# Mutational analysis of a nanobody designed against ribosomal protein bL21

The target is bL21, a protein of the large ribosomal subunit of Agathobacter rectalis. Its site consists of strands and adjoining loops, which the nanobody binder approaches mainly through its third complementarity-determining region (CDR3).

Target sequence: MYAIIATGGKQYKVSEGDIITIEKLGVEAGEKVTFDQVLVVGGDDLKVGDPTVAGATVEASVVKEGRAKKVIVYKYKRKTGYHKKNGHRQAFTQVKIEKING

Starting nanobody: QVQLVESGGGLVQAGGSLRLSCAASGRTFSISMMGWFRQAPGKEREFVAAINGSGGDTYYADSVKGRFTISRDNAKNTVYLQMNSLKPEDTAVYYCAASDASYSGRQTEGFFQYWGQGTQVTVSS

Computed backbone of the complex, before any changes:
């Protein structure tokens, strides 16, 4: 059984036991989160949402969070813009898919 | 990009009622949990209420339980906070917040990715 979930403006095809990297959720490792924007539940029966599958959820546990370190190029030509801090590093959350409730 | 816009704030006498609204726009298709935080002058921002993506589960700070009711209209991508029996201690800027997932544990600011600009609620004694 698999699901297609929407989170962070992206879609992910997941099965139980999968580990995926998604947009940061701000939850400590070991905590549990639920994705309730489930677009598809597949397997023996196919359920396609309109736009979501009613009552479907995906439970996951947080493995870790972090920021992907962007490659810092020599474009730090002057320090004045450096500490302004709009230099966004891509923050992420890694989760383990624990259960698909179709 | 998700934008949250609050409305409904204002001045109200103690014991009165006020209804806040927050409309989400932009790329809202992954928005799940929505909620409200508040910040009184000189204090840290604190959790008020939250509601999961389907609207089936609600969460309240102890200080507002029984007086405030959160609800949502998913067709409009809008969350509401009905505030009854208002007290001067409820005076704060109220912020709408949203997350790309739902979380049943202790509700903290860090779980919410999207924030509105806030609306002032002032409760006179």
């Amino acid at each position: 059984m698999y699901a297609i979930i929407a989170t962070g403006g992206k879609q992910y095809k997941v099965s139980e036991g999968d580990i995926i990297t998604i947009e940061k959720l701000g939850v400590e490792a070991g905590e549990k989160v639920t994705f309730d924007q489930v677009l598809v539940v597949g397997g023996d029966d196919l359920k396609v949402g309109d736009p979501t599958v009613a009552g479907a959820t995906v439970e996951a546990s947080v493995v870790k969070e972090g920021r992907a370190k962007k490659v810092i190029v020599y474009k730090y030509k002057r320090k004045t813009g450096y500490h302004k801090k709009n230099g966004h590093r891509q923050a992420f959350t890694q989760v383990k898919i624990e259960k698909i409730n179709g | 990009q998700v934008q949250l816009v609050e409305s409904g704030g204002g001045l109200v006498q103690a014991g009165g009622s006020l209804r806040l609204s927050c409309a989400a726009s932009g790329r809202t298709f992954s928005i799940s949990m929505m909620g409200w935080f508040r910040q009184a002058p000189g204090k840290e921002r604190e959790f008020v209420a939250a509601i999961n993506g389907s609207g089936g589960d609600t969460y309240y700070a102890d200080s507002v339980k029984g007086r405030f009711t959160i609800s949502r209209d998913n067709a409009k991508n809008t969350v509401y906070l009905q505030m009854n029996s208002l007290k001067p201690e409820d005076t704060a800027v109220y912020y709408c917040a949203a997350s790309d997932a739902s979380y049943s544990g202790r509700q903290t600011e860090g779980f919410f990715q999207y924030w509105g600009q806030g609306t002032q609620v002032t409760v006179s004694s």

Residues are numbered sequentially along each chain, without an antibody numbering scheme. All structures and outcomes are computed, and none has been confirmed by experiment. Each step mutates the running best, initially the starting nanobody, and is compared with it.

## S32T

Binder S32, in CDR1, hydrogen-bonds to target D36. Replacing it with threonine is predicted to be deleterious. No reliable pose emerges, so crowding by the added methyl group is only a conjecture.

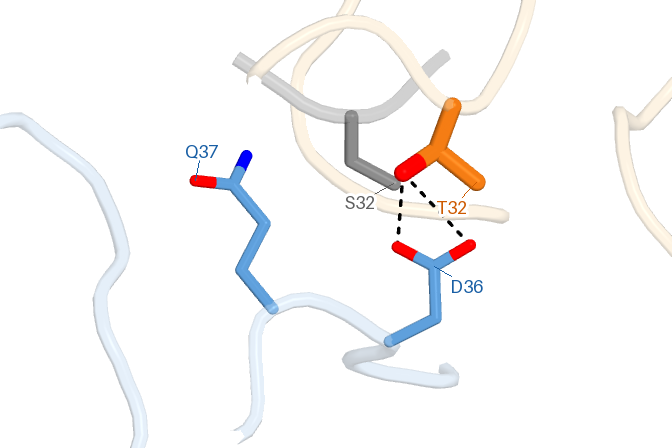
S32T beside target D36 and Q37, with the old side chain gray, the new one orange and target residues blue. The close-ups each come from a single predicted structure, whose polar contacts are dashed; the description keeps to bonds found in a majority of the models.

## D100S

In CDR3, binder D100 lies against target T7 and G8 and hydrogen-bonds to both. The mutation to serine is predicted to be neutral and is not retained. Serine also bonds to both residues, suggesting that the negative charge is dispensable here.

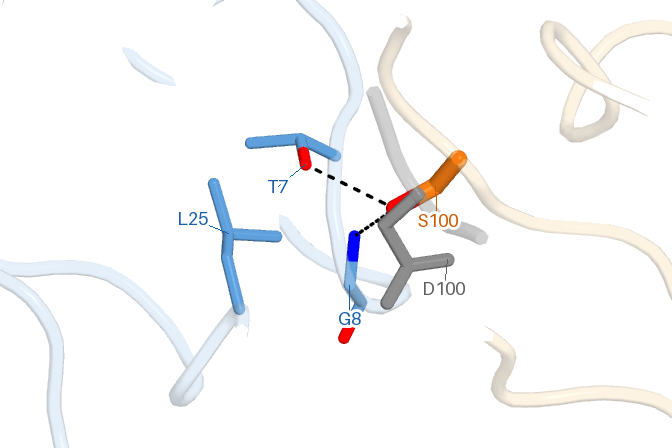
D100S with target T7, G8 and L25.

## A101V

Binder A101, also in CDR3, rests on target L25 and F35. With valine, the modelled interaction gets much stronger, and this design becomes the running best. V101 additionally reaches target V33, probably filling a hydrophobic patch more completely. The pose shifts: CDR1 loses contacts with target A6 and Q37, while CDR3 gains hydrogen bonds, including one between the backbones of binder S104 and target K32.

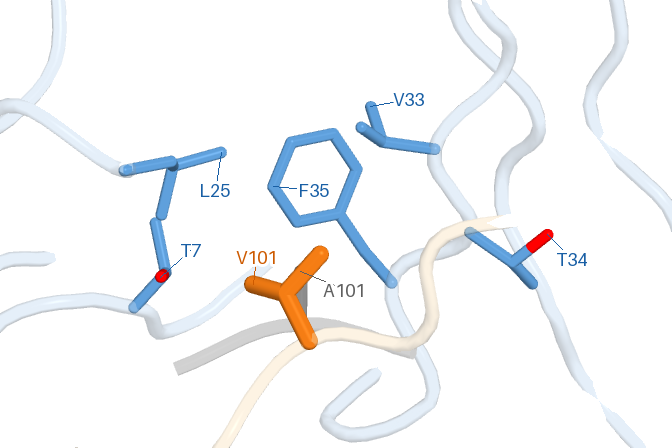
A101V among target L25, V33 and F35.

## S102Q/Y103S/G110F

Within CDR3, S102 pairs with the backbone of target T34, Y103 covers target V27 and E31 and bonds to the E28 backbone, and G110 grazes target L25. The triple mutant comes out far behind in the prediction. Q102 adds a bond to target D36 and F110 meets target K24, but S103 trades the tyrosine contacts for a bond to target K32. The lost packing may outweigh the gains.

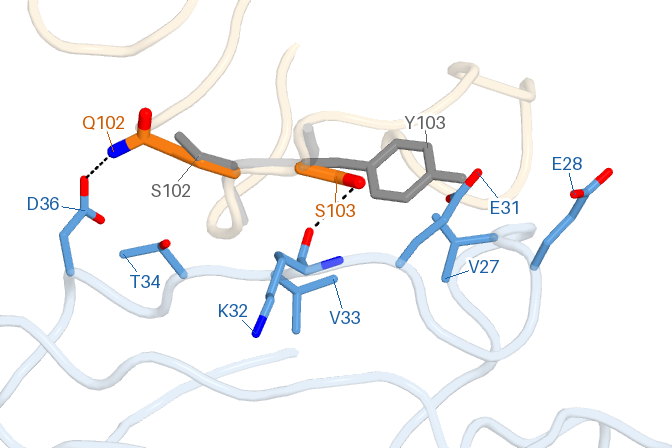
S102Q and Y103S near target V27, E31, T34 and D36.

## G53Y/V101I/S104D

Binder G53, in CDR2, scarcely reaches target D36, whereas V101 occupies the hydrophobic patch and S104 bonds to and rests on target K32. Together, these mutations are predicted to impair binding severely. I101 keeps the patch and adds target T7, but neither Y53 nor D104 holds a steady contact. Losing the backbone pairing at 104 is one plausible cause.

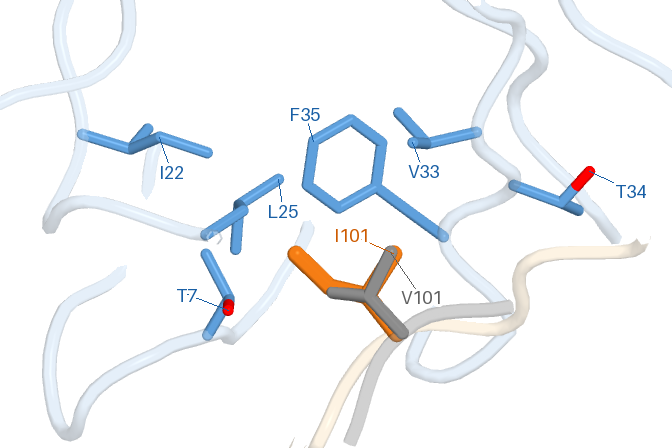
V101I with target T7, L25, V33 and F35.

## G53D/S102T/Y103F

Binder G53 borders target D36, S102 pairs with target T34, and Y103 contacts target V27, E28 and E31. This combination greatly underperforms in silico. The binder cannot be placed with confidence, so contacts offer no explanation, although D53 might repel target D36.

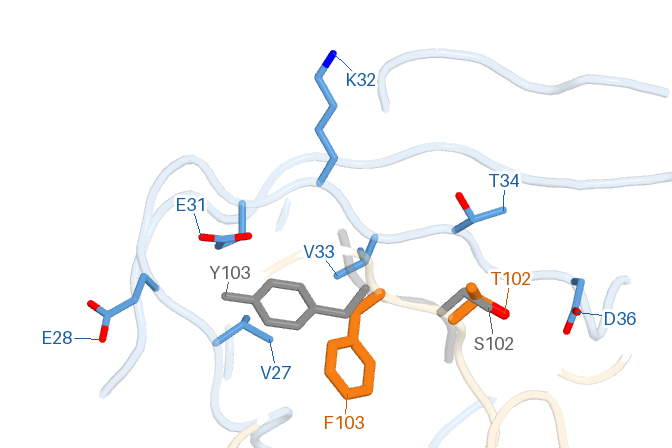
S102T and Y103F near target V27, E31 and T34.

## Y103G

Glycine removes the binder side chain lying across target V27 and E31. The modelled interaction gets weaker. G103 only brushes target K32, and neighboring V101 loses target V33, suggesting that a side chain at 103 helps seat the loop.

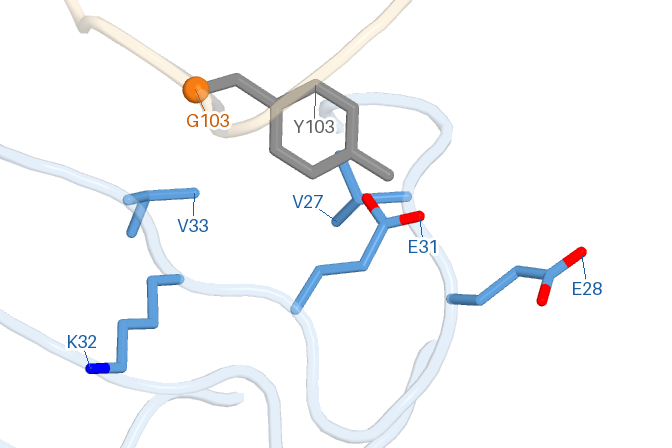
Y103G beside target V27, E31 and K32.

## F29L/S102G/S104G

Binder F29, in CDR1, rests on target P51, while S102 and S104 pair with the backbones of target T34 and K32. Changing all three is predicted to be strongly deleterious. L29 and G102 preserve those contacts, and L29 adds a backbone bond to target Q37, but G104 disengages. Two glycines may make CDR3 too flexible, though their effect is not isolated.

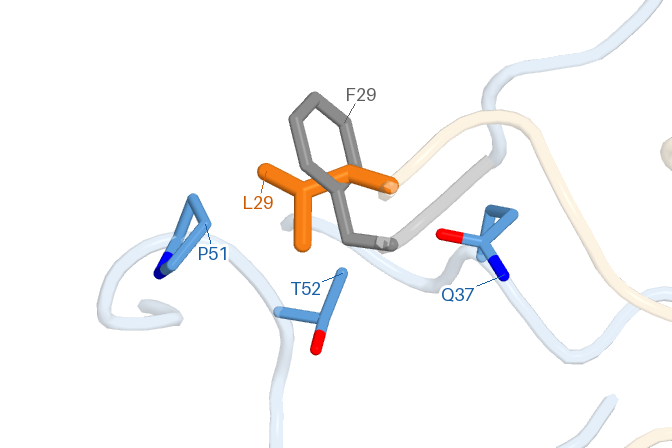
F29L with target Q37, P51 and T52.

## F29I

Isoleucine replaces the binder ring that touches target P51. The design falls far behind in the prediction. I29 contacts target L39 and P51, and CDR1 gains other contacts in a shifted pose, but binder Y103 and S104 lose their bonds to target E28 and K32. The new CDR1 contacts appear to come at the expense of CDR3.

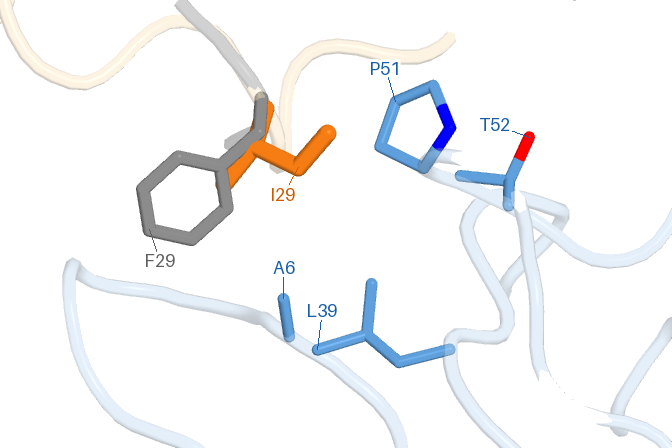
F29I near target L39 and P51, with the old binder superimposed on the new pose.

## Y103L

Binder Y103 packs against target V27 and E31 and bonds to the E28 backbone. Leucine is predicted to improve binding and joins A101V in the running best. It keeps the packing without that bond, and binder S104 loses one of its bonds to target K32. A compact nonpolar side chain may fit better, although the contacts alone do not explain the gain.

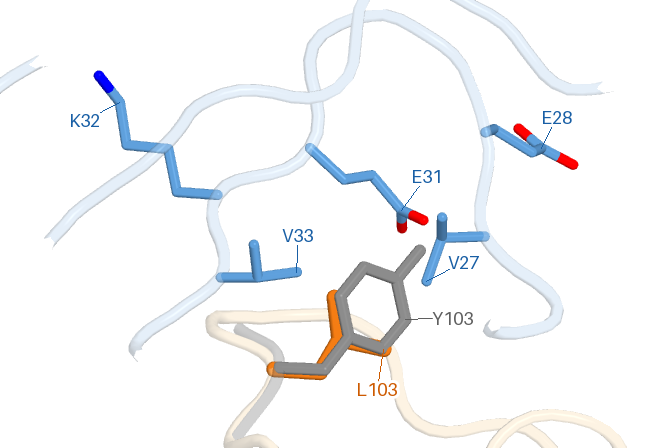
Y103L against target V27, E28 and E31.

## F111L

Binder F111, in CDR3, covers target L25 and V27. With leucine in its place, the modelled interaction becomes much weaker. L111 only skims target L25, so the reach of the aromatic ring is probably needed.

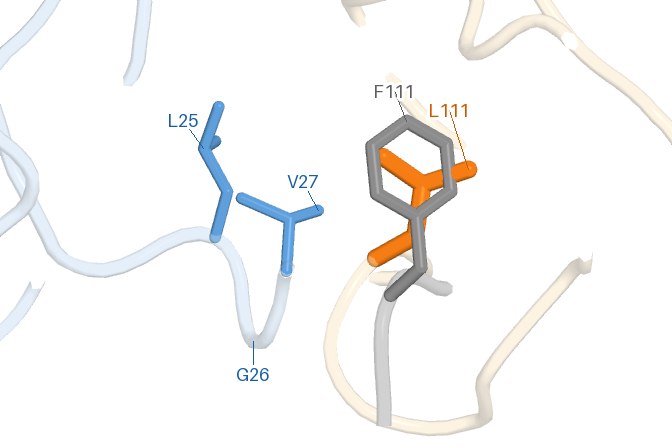
F111L beside target L25, G26 and V27.

## V101N

This step puts a polar amide where binder V101 meets target L25, V33 and F35. It is predicted to be highly deleterious. N101 bonds to target T7 but keeps only F35 of the patch, and binder D100 loses its hold on target T7 and G8. An amide likely pays a desolvation penalty on this nonpolar surface.

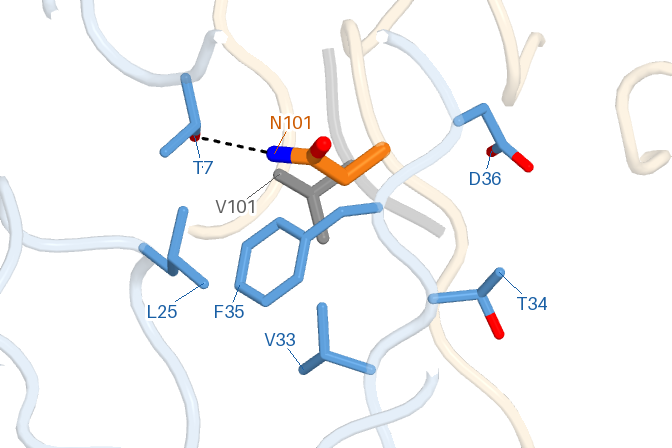
V101N among target T7, L25, V33 and F35.

## S32Y

Binder S32 now both touches and hydrogen-bonds to target D36. The tyrosine variant underperforms by a wide margin in silico. Y32 makes no lasting target contact, perhaps because its ring cannot fit where serine sits.

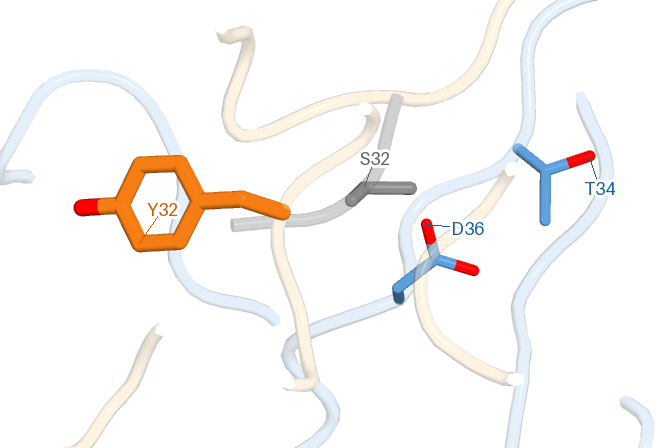
S32Y near target T34 and D36.

## S32H

Histidine replaces the same binder serine, the partner of target D36. This is predicted to impair binding greatly. The pose is uncertain, but the three substitutions tried here together suggest little room for anything larger than serine.

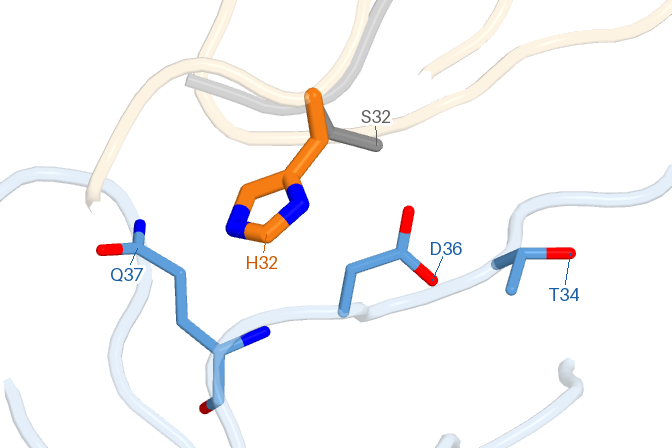
S32H near target T34, D36 and Q37.

## V101A/L103S/S104D

Binder V101 fills the hydrophobic patch, L103 covers target V27 and E31, and S104 pairs with target K32. The mutant trails far behind in the prediction. A101 no longer reaches target V33, S103 merely grazes target K32, and D104 has no stable partner. Several supports of CDR3 seem to give way together.

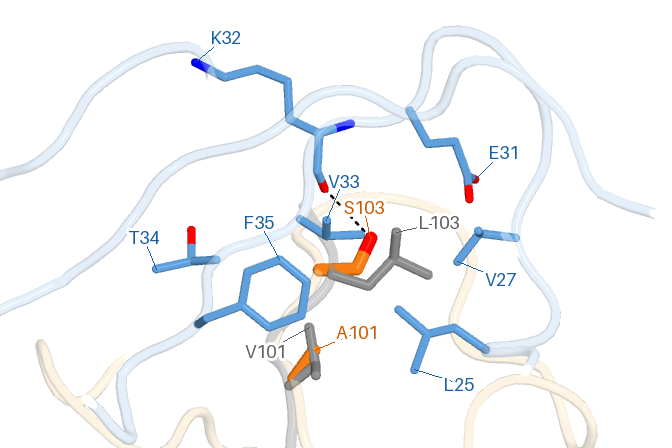
V101A and L103S with target L25, V27, V33 and F35.

## S104T

Binder S104 rests on target K32 and pairs with its backbone. Threonine leaves the modelled interaction about the same, so serine stays. T104 reproduces both contacts, consistent with a role played largely by the main chain.

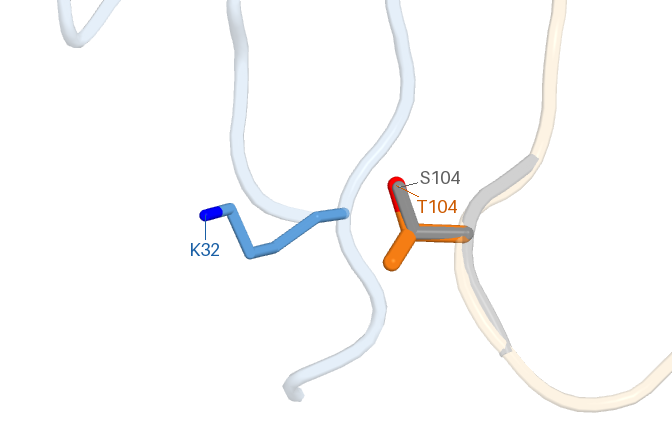
S104T beside target K32.

## D100L

Binder D100 hydrogen-bonds to target T7 and the G8 backbone. Leucine is predicted to be severely deleterious, and no dependable pose results. Given the earlier tolerance of serine, this position probably needs a side chain that can hydrogen-bond.

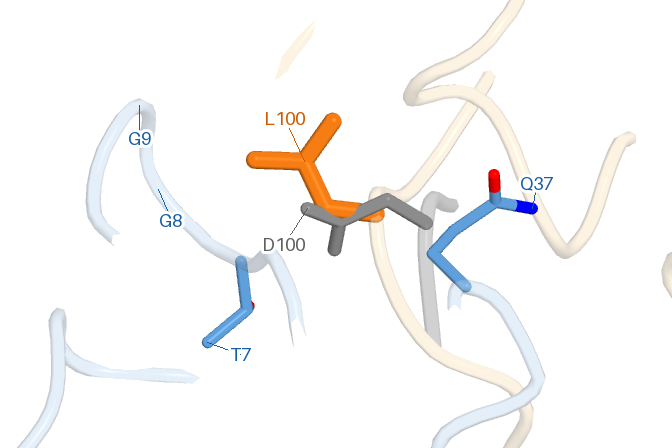
D100L with target T7, G8 and G9.

## S102N/Q107P/G110Y

In CDR3, S102 pairs with target T34, Q107 has no steady target contact, and G110 lightly touches target L25 and G26. The combination comes out ahead in the prediction and becomes the running best. N102 keeps the pairing, adds packing and another bond to T34, and bonds to target D36, while P107 and Y110 gain no contacts. Binder S54 also gains a bond to target D36, and F111 pairs with the backbone of target L25. Asparagine is a plausible contributor, but the other mutations may help shape the loop.

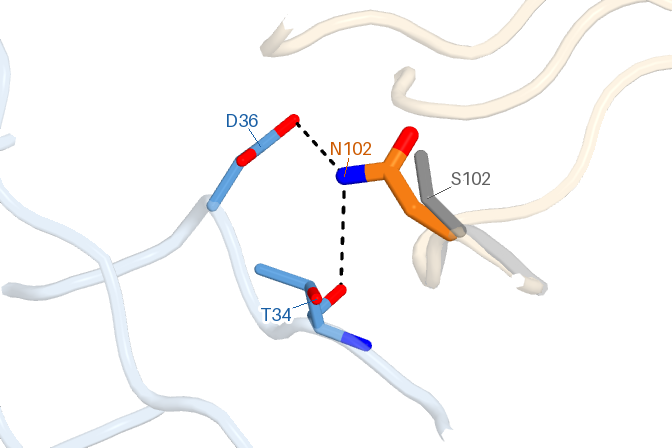
S102N with target T34 and D36.

## N102A

Alanine removes the binder amide that engages target T34 and D36. The modelled interaction gets far weaker, so asparagine stays. A102 retains only the backbone pairing, and binder S54 loses a bond to target D36. This suggests that the amide supports the polar network here, without showing how much of the previous gain it supplies.

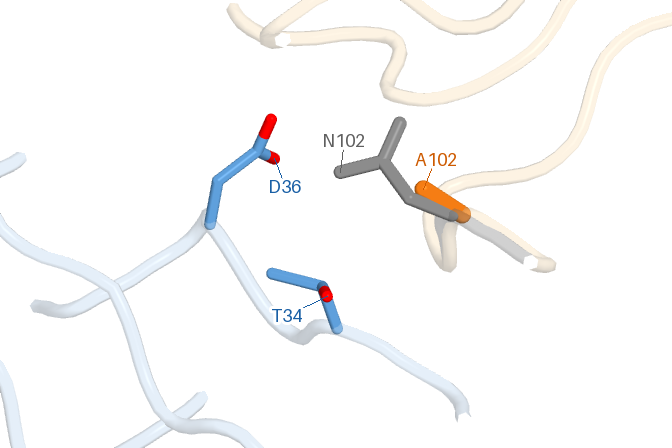
N102A with target T34 and D36.

## A101V/S102N/Y103L/Q107P/G110Y

The overall best design carries these five mutations. It far outperforms the starting nanobody in silico, and its interface is predicted with confidence.

Final nanobody: QVQLVESGGGLVQAGGSLRLSCAASGRTFSISMMGWFRQAPGKEREFVAAINGSGGDTYYADSVKGRFTISRDNAKNTVYLQMNSLKPEDTAVYYCAASDVNLSGRPTEYFFQYWGQGTQVTVSS

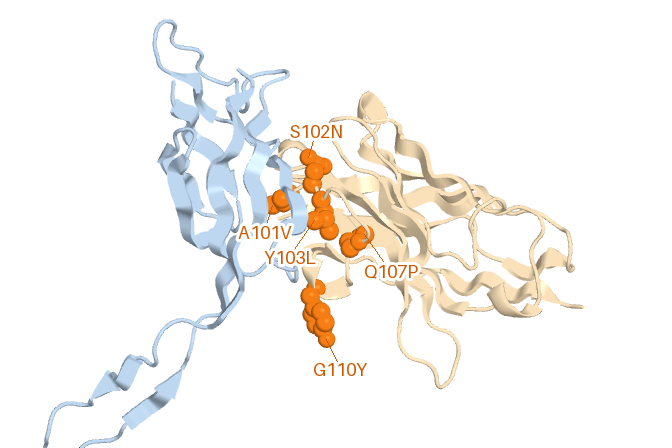
The final complex, with the target pale blue, the binder pale orange and side chains that differ from the start as orange spheres.

The predictions favor an interface carried by CDR3, combining nonpolar packing with backbone pairing along a target strand. For packing, they favor valine at binder position 101 against target L25, V33 and F35, leucine at 103 against target V27 and E31, and phenylalanine at 111 over target L25 and V27. For hydrogen bonding, they favor a small polar residue at 100 beside target T7 and G8, asparagine at 102 beside target T34 and D36, and serine or threonine at 104 opposite target K32. Outside CDR3, binder S32 and S54 hold target D36, and F29 rests on target P51.

The predictions disfavor enlarging binder S32, placing isoleucine at 29 or leucine at 100 or 111, introducing an amide at 101, and stripping the side chains from 102 or 103. Aspartate and glycine at 104 are also suspect, although both appear only alongside other mutations.